The surface this nanobody covers on its target, an MPN domain-containing protein from Sphingomonas, combines a helix near the N-terminus, hydrophobic side chains from neighboring strands, and loops bearing an aspartate and an arginine.

Target sequence: MIDPLMIGLFAPISRAATEVAAFAYLDAGGRLLALRHVPSGEALRVEVPIRTIAGDALAFGADLVVMAHNHPSGDAEPSRDDLMATRRIATALEALGIRLVDHLVLAGDAVTSLRARGLI

Starting nanobody: DVQLVESGGGSVQAGGSLRLSCAASGKTSSIKLIGWFRQAPGKEREGVAAGAWDGGGGYYADSVKGRFTVSLDNAENTVYLQMNSLKPEDTALYYCAALKDIVMNSGDPTNYEYWGQGTQVTVSS

Predicted complex (target, then binder):
């Protein structure tokens, strides 16, 4: 389970009116190297720019990635599309020796961890 | 370049309260995280609570959740640990620690760069 302080890093997107995704890039010791947002309205879709995510991870020298996105609906349950996108991203990063540590679904104060749910 | 000084420790009966202070000086504008840690005799140092320097809720160990609260006074560069409903198992040497980074495991003492000397808390039954 990810530390609540790390979860707080994603707090700015939790109440956004549209789906927004964010990616925290971390070194092997878990220190934050960078935080990036996916452009507004481009939440986790089949065509999520994996090239951009992987490129950023390599450019920052990341060994670990934590991602998050919000559900404006207020329901923190991950969708099938969320699961598919997560698996594609995790597979791409793993091929580069980079671990996707968790994917957090944020809805107001509610947080669902895909890792804690056994979904990744 | 950051110095931390704890105070407020002492002896108290079970069920009582204490408030610990951690005064920060030096290059305090660079601090991102402040953590409270404790070490009982014969035990490993463990994370108790941690908070972001710029506010926000923090990490709390399960054993203290609901009883301990971290707060920050930005004007005084001082972090407080309010300890309520104290139990004999809370007896330990309490330390504050600071870090200039955000980290995934804020309760892990090995992540912290700057440490105070500690203040003793003793809770008698």

All structures and effects on binding described here come from a prediction model, not from experiments. Residues are numbered sequentially along each chain, without an antibody numbering scheme. Each mutant is built on the working design, the best so far, and compared with it; only improvements carry forward.

## Met104Leu

What happens when leucine replaces Met104 in the binder's CDR3 loop?

Prediction: Met104Leu is expected to destabilize the complex. Methionine rests against the target's Met6, Leu26 and Val101, and its backbone hydrogen-bonds to that of Gly30. Leucine is also hydrophobic, but the mutant cannot be placed reliably, so contacts do not explain the loss.

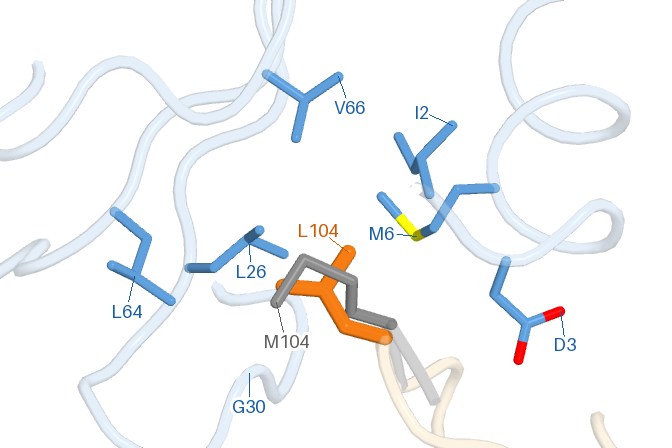
Met104Leu near the target's Met6, Leu26 and Gly30, with the old side chain gray, the new one orange and target residues blue. Dashes in these pictures mark polar contacts in a single prediction; a bond that most other predictions lack is treated as absent in the text.

## Ala50Trp and Gly107Tyr

How do two aromatic rings fare, Ala50Trp in CDR2 and Gly107Tyr in CDR3?

Prediction: The mutant binds more weakly in the model. Ala50 only grazes the target's Leu5, as Gly107 does its Asp3. The rings may lack room, though without a dependable pose neither can be singled out.

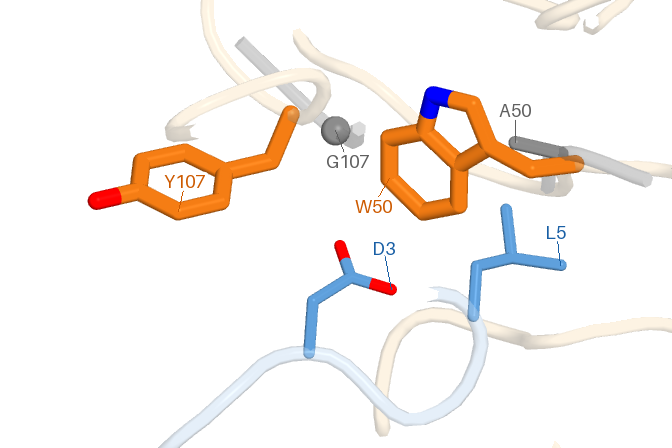
Ala50Trp and Gly107Tyr laid onto the earlier design's pose, beside the target's Asp3 and Leu5.

## Leu33Val and Met104Leu

What if Met104Leu comes with Leu33Val in CDR1?

Prediction: This pair is computed to stabilize the complex, and both mutations enter the working design. Val33 keeps leucine's contact with the target's Leu5. Leu104 retains methionine's contacts and adds packing against the target's Gly30. Since Met104Leu alone is unfavorable, the smaller residue at 33 makes the difference in this background, perhaps by letting the binder settle differently.

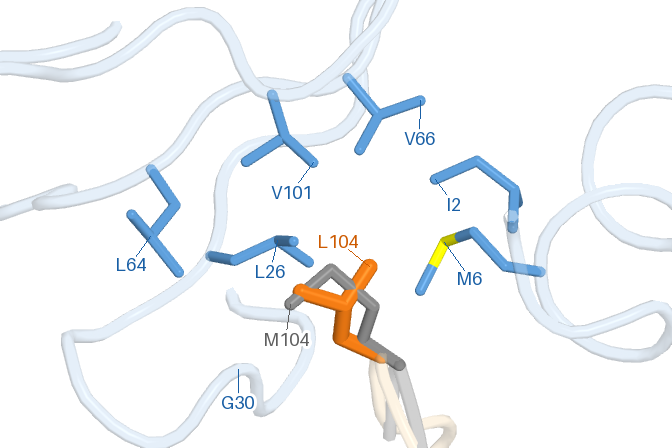
Met104Leu among the target's Met6, Leu26, Gly30 and Val101.

## Tyr59Leu and Ile102Trp

What comes of removing a ring with Tyr59Leu in CDR2 and adding one with Ile102Trp in CDR3?

Prediction: Weaker binding is expected. Leu59 meets the target's Pro4, as tyrosine does. Trp102 preserves isoleucine's packing and backbone hydrogen bond with the target's Leu32, but trades Met6 for Leu5 and Leu9. The cost could lie in that trade or in losing a ring well suited to lying against proline.

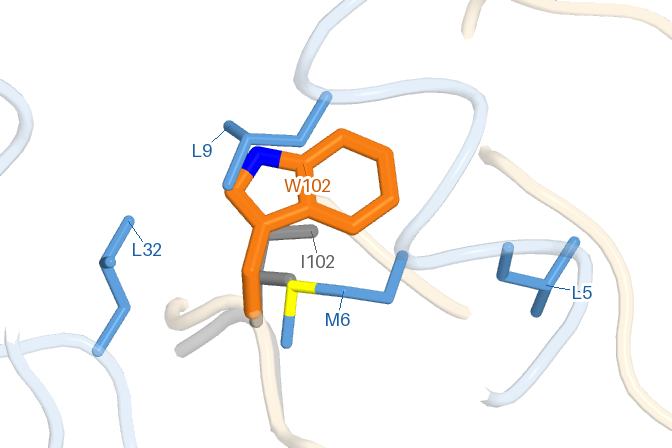
Ile102Trp beside the target's Leu5, Met6, Leu9 and Leu32.

## Ser106Trp

How does CDR3 respond to Ser106Trp?

Prediction: The modelled complex is strongly destabilized. Ser106 hydrogen-bonds to the target's Asp3 through both backbone and side chain, a natural match for a carboxylate. The mutant has no trustworthy pose, plausibly because tryptophan removes the hydroxyl and crowds the remaining bond.

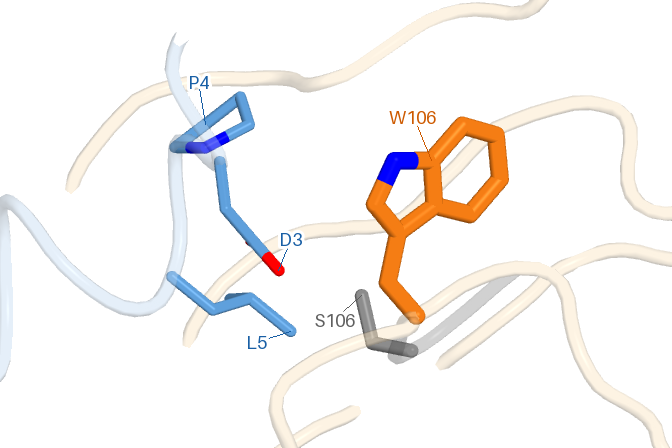
Ser106Trp next to the target's Asp3, Pro4 and Leu5.

## Leu104Ile and Asn105Asp

What do the adjacent CDR3 mutations Leu104Ile and Asn105Asp do?

Prediction: They are expected to make the nanobody bind more weakly. Ile104 keeps most of leucine's contacts but exchanges the target's Met6 for Ile2. Where neutral Asn105 brushes the target's Asp3, Asp105 brings two negative charges together. The binder's Tyr59 also loses contact with Pro4, so repulsion and altered packing may both contribute.

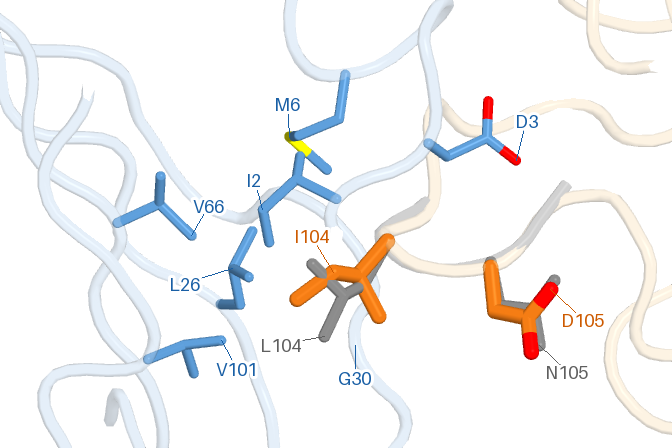
Leu104Ile and Asn105Asp with the target's Ile2, Asp3, Met6 and Leu26.

## Leu104Trp

What is the effect of enlarging the same hydrophobic contact with Leu104Trp?

Prediction: Binding is computed to be much weaker. Leucine fits among the target's Met6, Leu26, Gly30 and Val101, whereas the tryptophan mutant finds no convincing placement. This patch probably limits side-chain size.

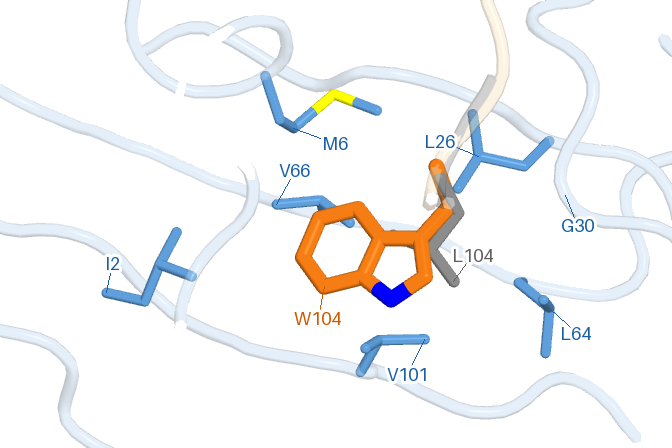
Leu104Trp amid the target's Met6, Leu26, Val66 and Val101.

## Ser106Phe and Gly107His

How do Ser106Phe and Gly107His play out in CDR3?

Prediction: Together they greatly destabilize the modelled complex, leaving its arrangement uncertain. Phenylalanine cannot supply serine's side-chain hydrogen bond to the target's Asp3, and histidine adds bulk where glycine just reaches that residue. The result echoes Ser106Trp, though either mutation could matter here.

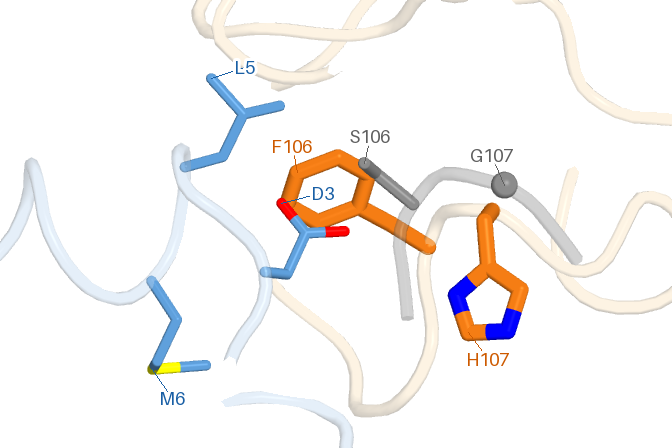
Ser106Phe and Gly107His overlaid on the earlier design's pose, near the target's Asp3, Leu5 and Met6.

## Ala50Val and Leu104Gln

What follows from combining Ala50Val in CDR2 with Leu104Gln in CDR3?

Prediction: The nanobody is expected to bind far more weakly, and no reliable pose emerges. Glutamine would put a polar amide in leucine's hydrophobic surroundings, where it may lack hydrogen-bond partners. Valine also enlarges a side chain that skims the target's Leu5, and the two effects cannot be separated.

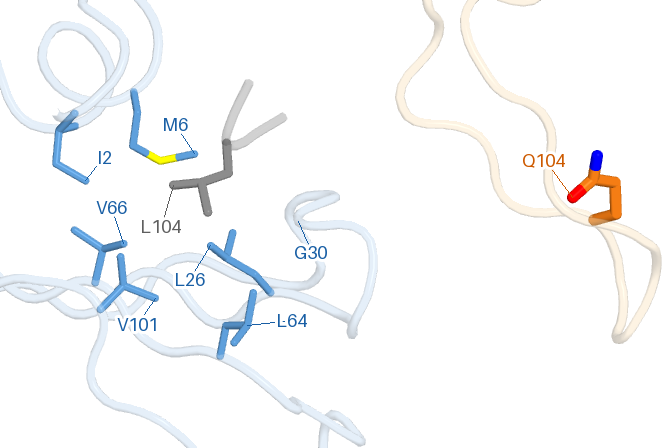
Leu104Gln laid onto the earlier design's pose, among the target's Met6, Leu26 and Val101.

## Gly57Ser and Asp101Thr

What about two small hydroxyl side chains, Gly57Ser in CDR2 and Asp101Thr in CDR3?

Prediction: The mutant is computed to bind much more tightly and becomes the working design. Gly57 hardly reaches the target's Leu5, while Ser57 packs against it and hydrogen-bonds to the Pro4 backbone. Thr101 gives up aspartate's salt bridge with the target's Arg31, but still lies against it and gains a hydrogen bond to the Leu32 backbone. The binder's Glu113 now forms a salt bridge with Arg31, which may offset the lost one. Neither mutation is tested alone, so the credit belongs to the pair.

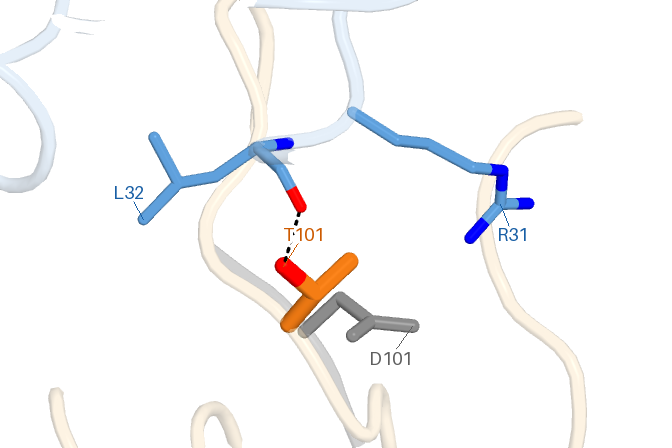
Asp101Thr beside the target's Arg31 and Leu32.

## Thr101Met and Val103Asn

How does this stretch of CDR3 take Thr101Met and Val103Asn?

Prediction: A large destabilization is expected, with no well-defined pose. Thr101 and Val103 both lean on the target's Arg31. Methionine lacks threonine's hydroxyl for bonding to the Leu32 backbone, and asparagine may suit arginine's hydrocarbon stem less well than valine does.

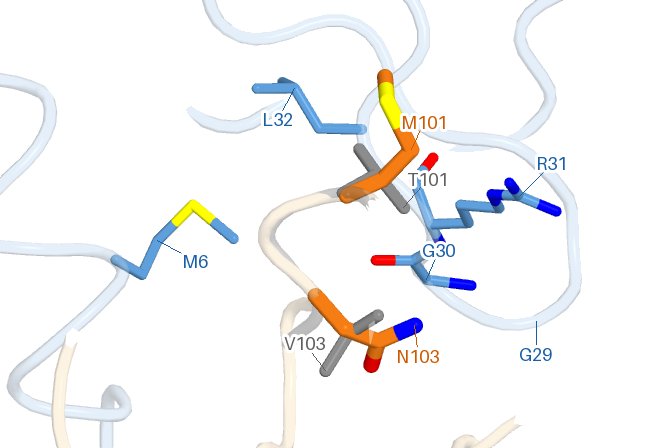
Thr101Met and Val103Asn along the target's Gly30, Arg31 and Leu32.

## Ala52Trp

What does Ala52Trp do in CDR2?

Prediction: It destabilizes the computed complex. Alanine makes only glancing contact with the target's Leu5, while tryptophan covers both Leu5 and Leu9. However, the binder's Ser57 loses its hydrogen bond to Pro4 and its packing against Leu5, suggesting that the new contacts cost more than they bring.

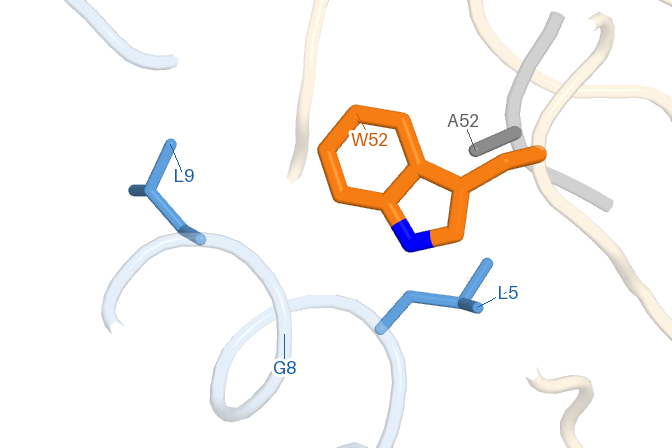
Ala52Trp near the target's Leu5, Gly8 and Leu9.

## Leu99Pro and Gly107Met

What happens at the fringe of the interface with Leu99Pro and Gly107Met in CDR3?

Prediction: Much weaker binding is expected. Pro99 loses leucine's faint contact with the target's Arg31, and Met107, like glycine, scarcely meets Asp3. Elsewhere, the binder's Tyr59 gains contact with Asp3, but Ser57 lets go of Pro4 and Leu5, and Asn111 loses its backbone hydrogen bond to Arg31. Adding proline or removing glycine restricts a backbone, which could explain such distant effects.

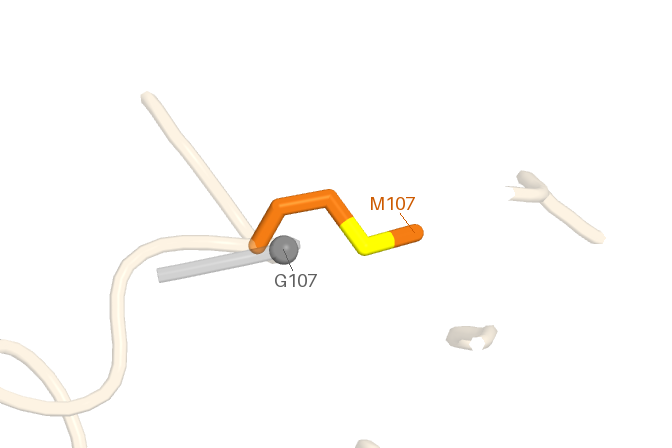
Gly107Met, with no target residue close enough to be drawn.

## Val33Trp

How does Val33Trp in CDR1 compare?

Prediction: The mutant binds far more weakly in the model. Tryptophan still contacts the target's Leu5, but the binder's Ser57 loses its hold on Pro4 and Leu5, and Thr101 its hydrogen bond to Leu32. Bulk here seems to disturb how the binder sits, consistent with valine faring better than leucine alongside Leu104.

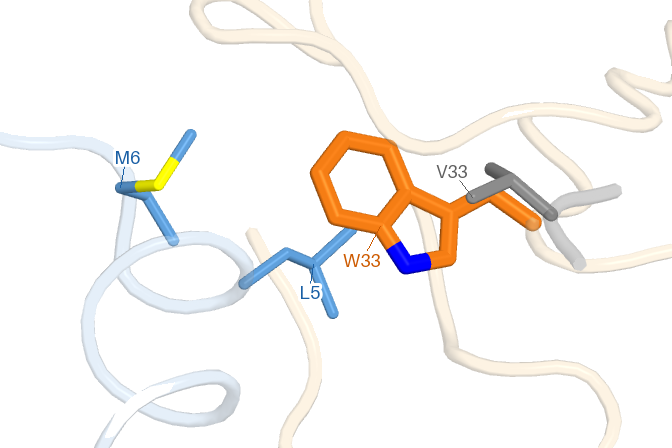
Val33Trp beside the target's Leu5 and Met6.

## Gly58Thr

What changes with Gly58Thr in CDR2?

Prediction: It is expected to stabilize the complex, and it joins the working design. Threonine, like glycine, only brushes the target's Pro4 and Leu5, so local contacts do not explain the gain. Farther off, the binder's Leu104 picks up Ile2 and regains Val101, while Ser57 loses its hydrogen bond to Pro4. The benefit may be indirect.

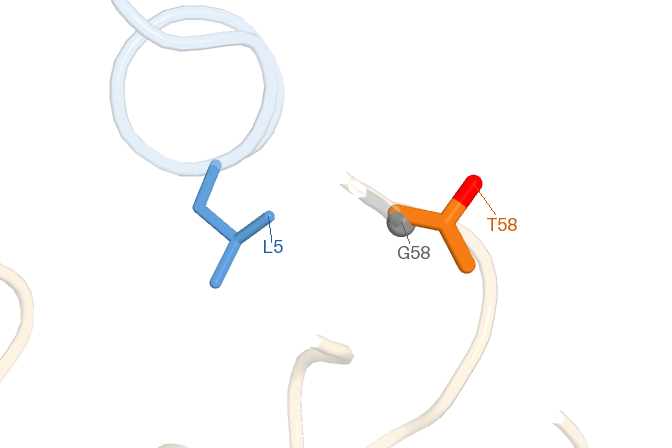
Gly58Thr near the target's Leu5.

## Tyr59Met and Leu104Trp

How does Leu104Trp behave in this background when paired with Tyr59Met?

Prediction: The computed complex is greatly destabilized. Met59 maintains the contact with the target's Pro4. Trp104 keeps the backbone bond to Gly30 and reaches Val66, but loses Met6 and Leu26. That fits the earlier result for Leu104Trp alone, although Tyr59Met may contribute.

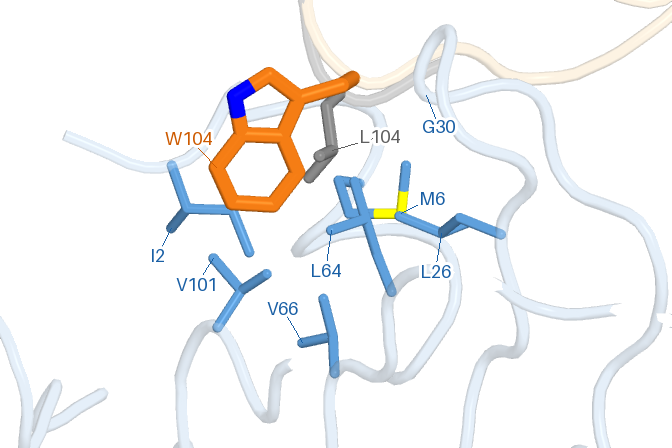
Leu104Trp with the target's Ile2, Gly30, Val66 and Val101.

## What this target wants

The best design carries Leu33Val, Gly57Ser, Gly58Thr, Asp101Thr and Met104Leu. It is predicted to bind much more tightly than the start, with a confidently modelled interface.

Its sequence: DVQLVESGGGSVQAGGSLRLSCAASGKTSSIKVIGWFRQAPGKEREGVAAGAWDGGSTYYADSVKGRFTVSLDNAENTVYLQMNSLKPEDTALYYCAALKTIVLNSGDPTNYEYWGQGTQVTVSS

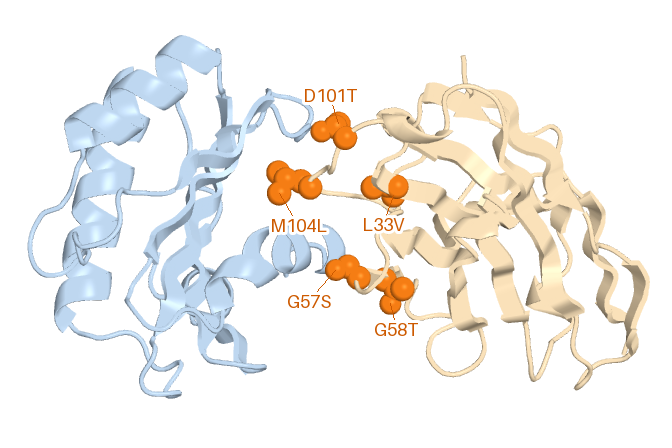
The whole final complex, with the target pale blue, the binder pale orange and side chains that differ from the start as orange spheres.

The predictions favor an interface carried mainly by CDR3. A medium-sized hydrophobic residue at binder position 104, here leucine paired with Val33, fits the target's Ile2, Met6, Leu26 and Val101. The compact, branched Thr101, Ile102 and Val103 line the target's Arg31 and Leu32, supported by backbone hydrogen bonds from binder positions 102, 104 and 111. Small, polar Ser106 suits the target's Asp3. Along the target helix, the favored binder residues are modest Val33 and Ser57 against Leu5, and Tyr59 against Pro4, with Thr58 nearby.

The predictions disfavor tryptophan at binder positions 33, 52, 104 and 106. With less certainty, because the evidence comes from paired mutations, they also argue against a polar residue at 104, a negative charge at 105, proline at 99 and bulk at 107.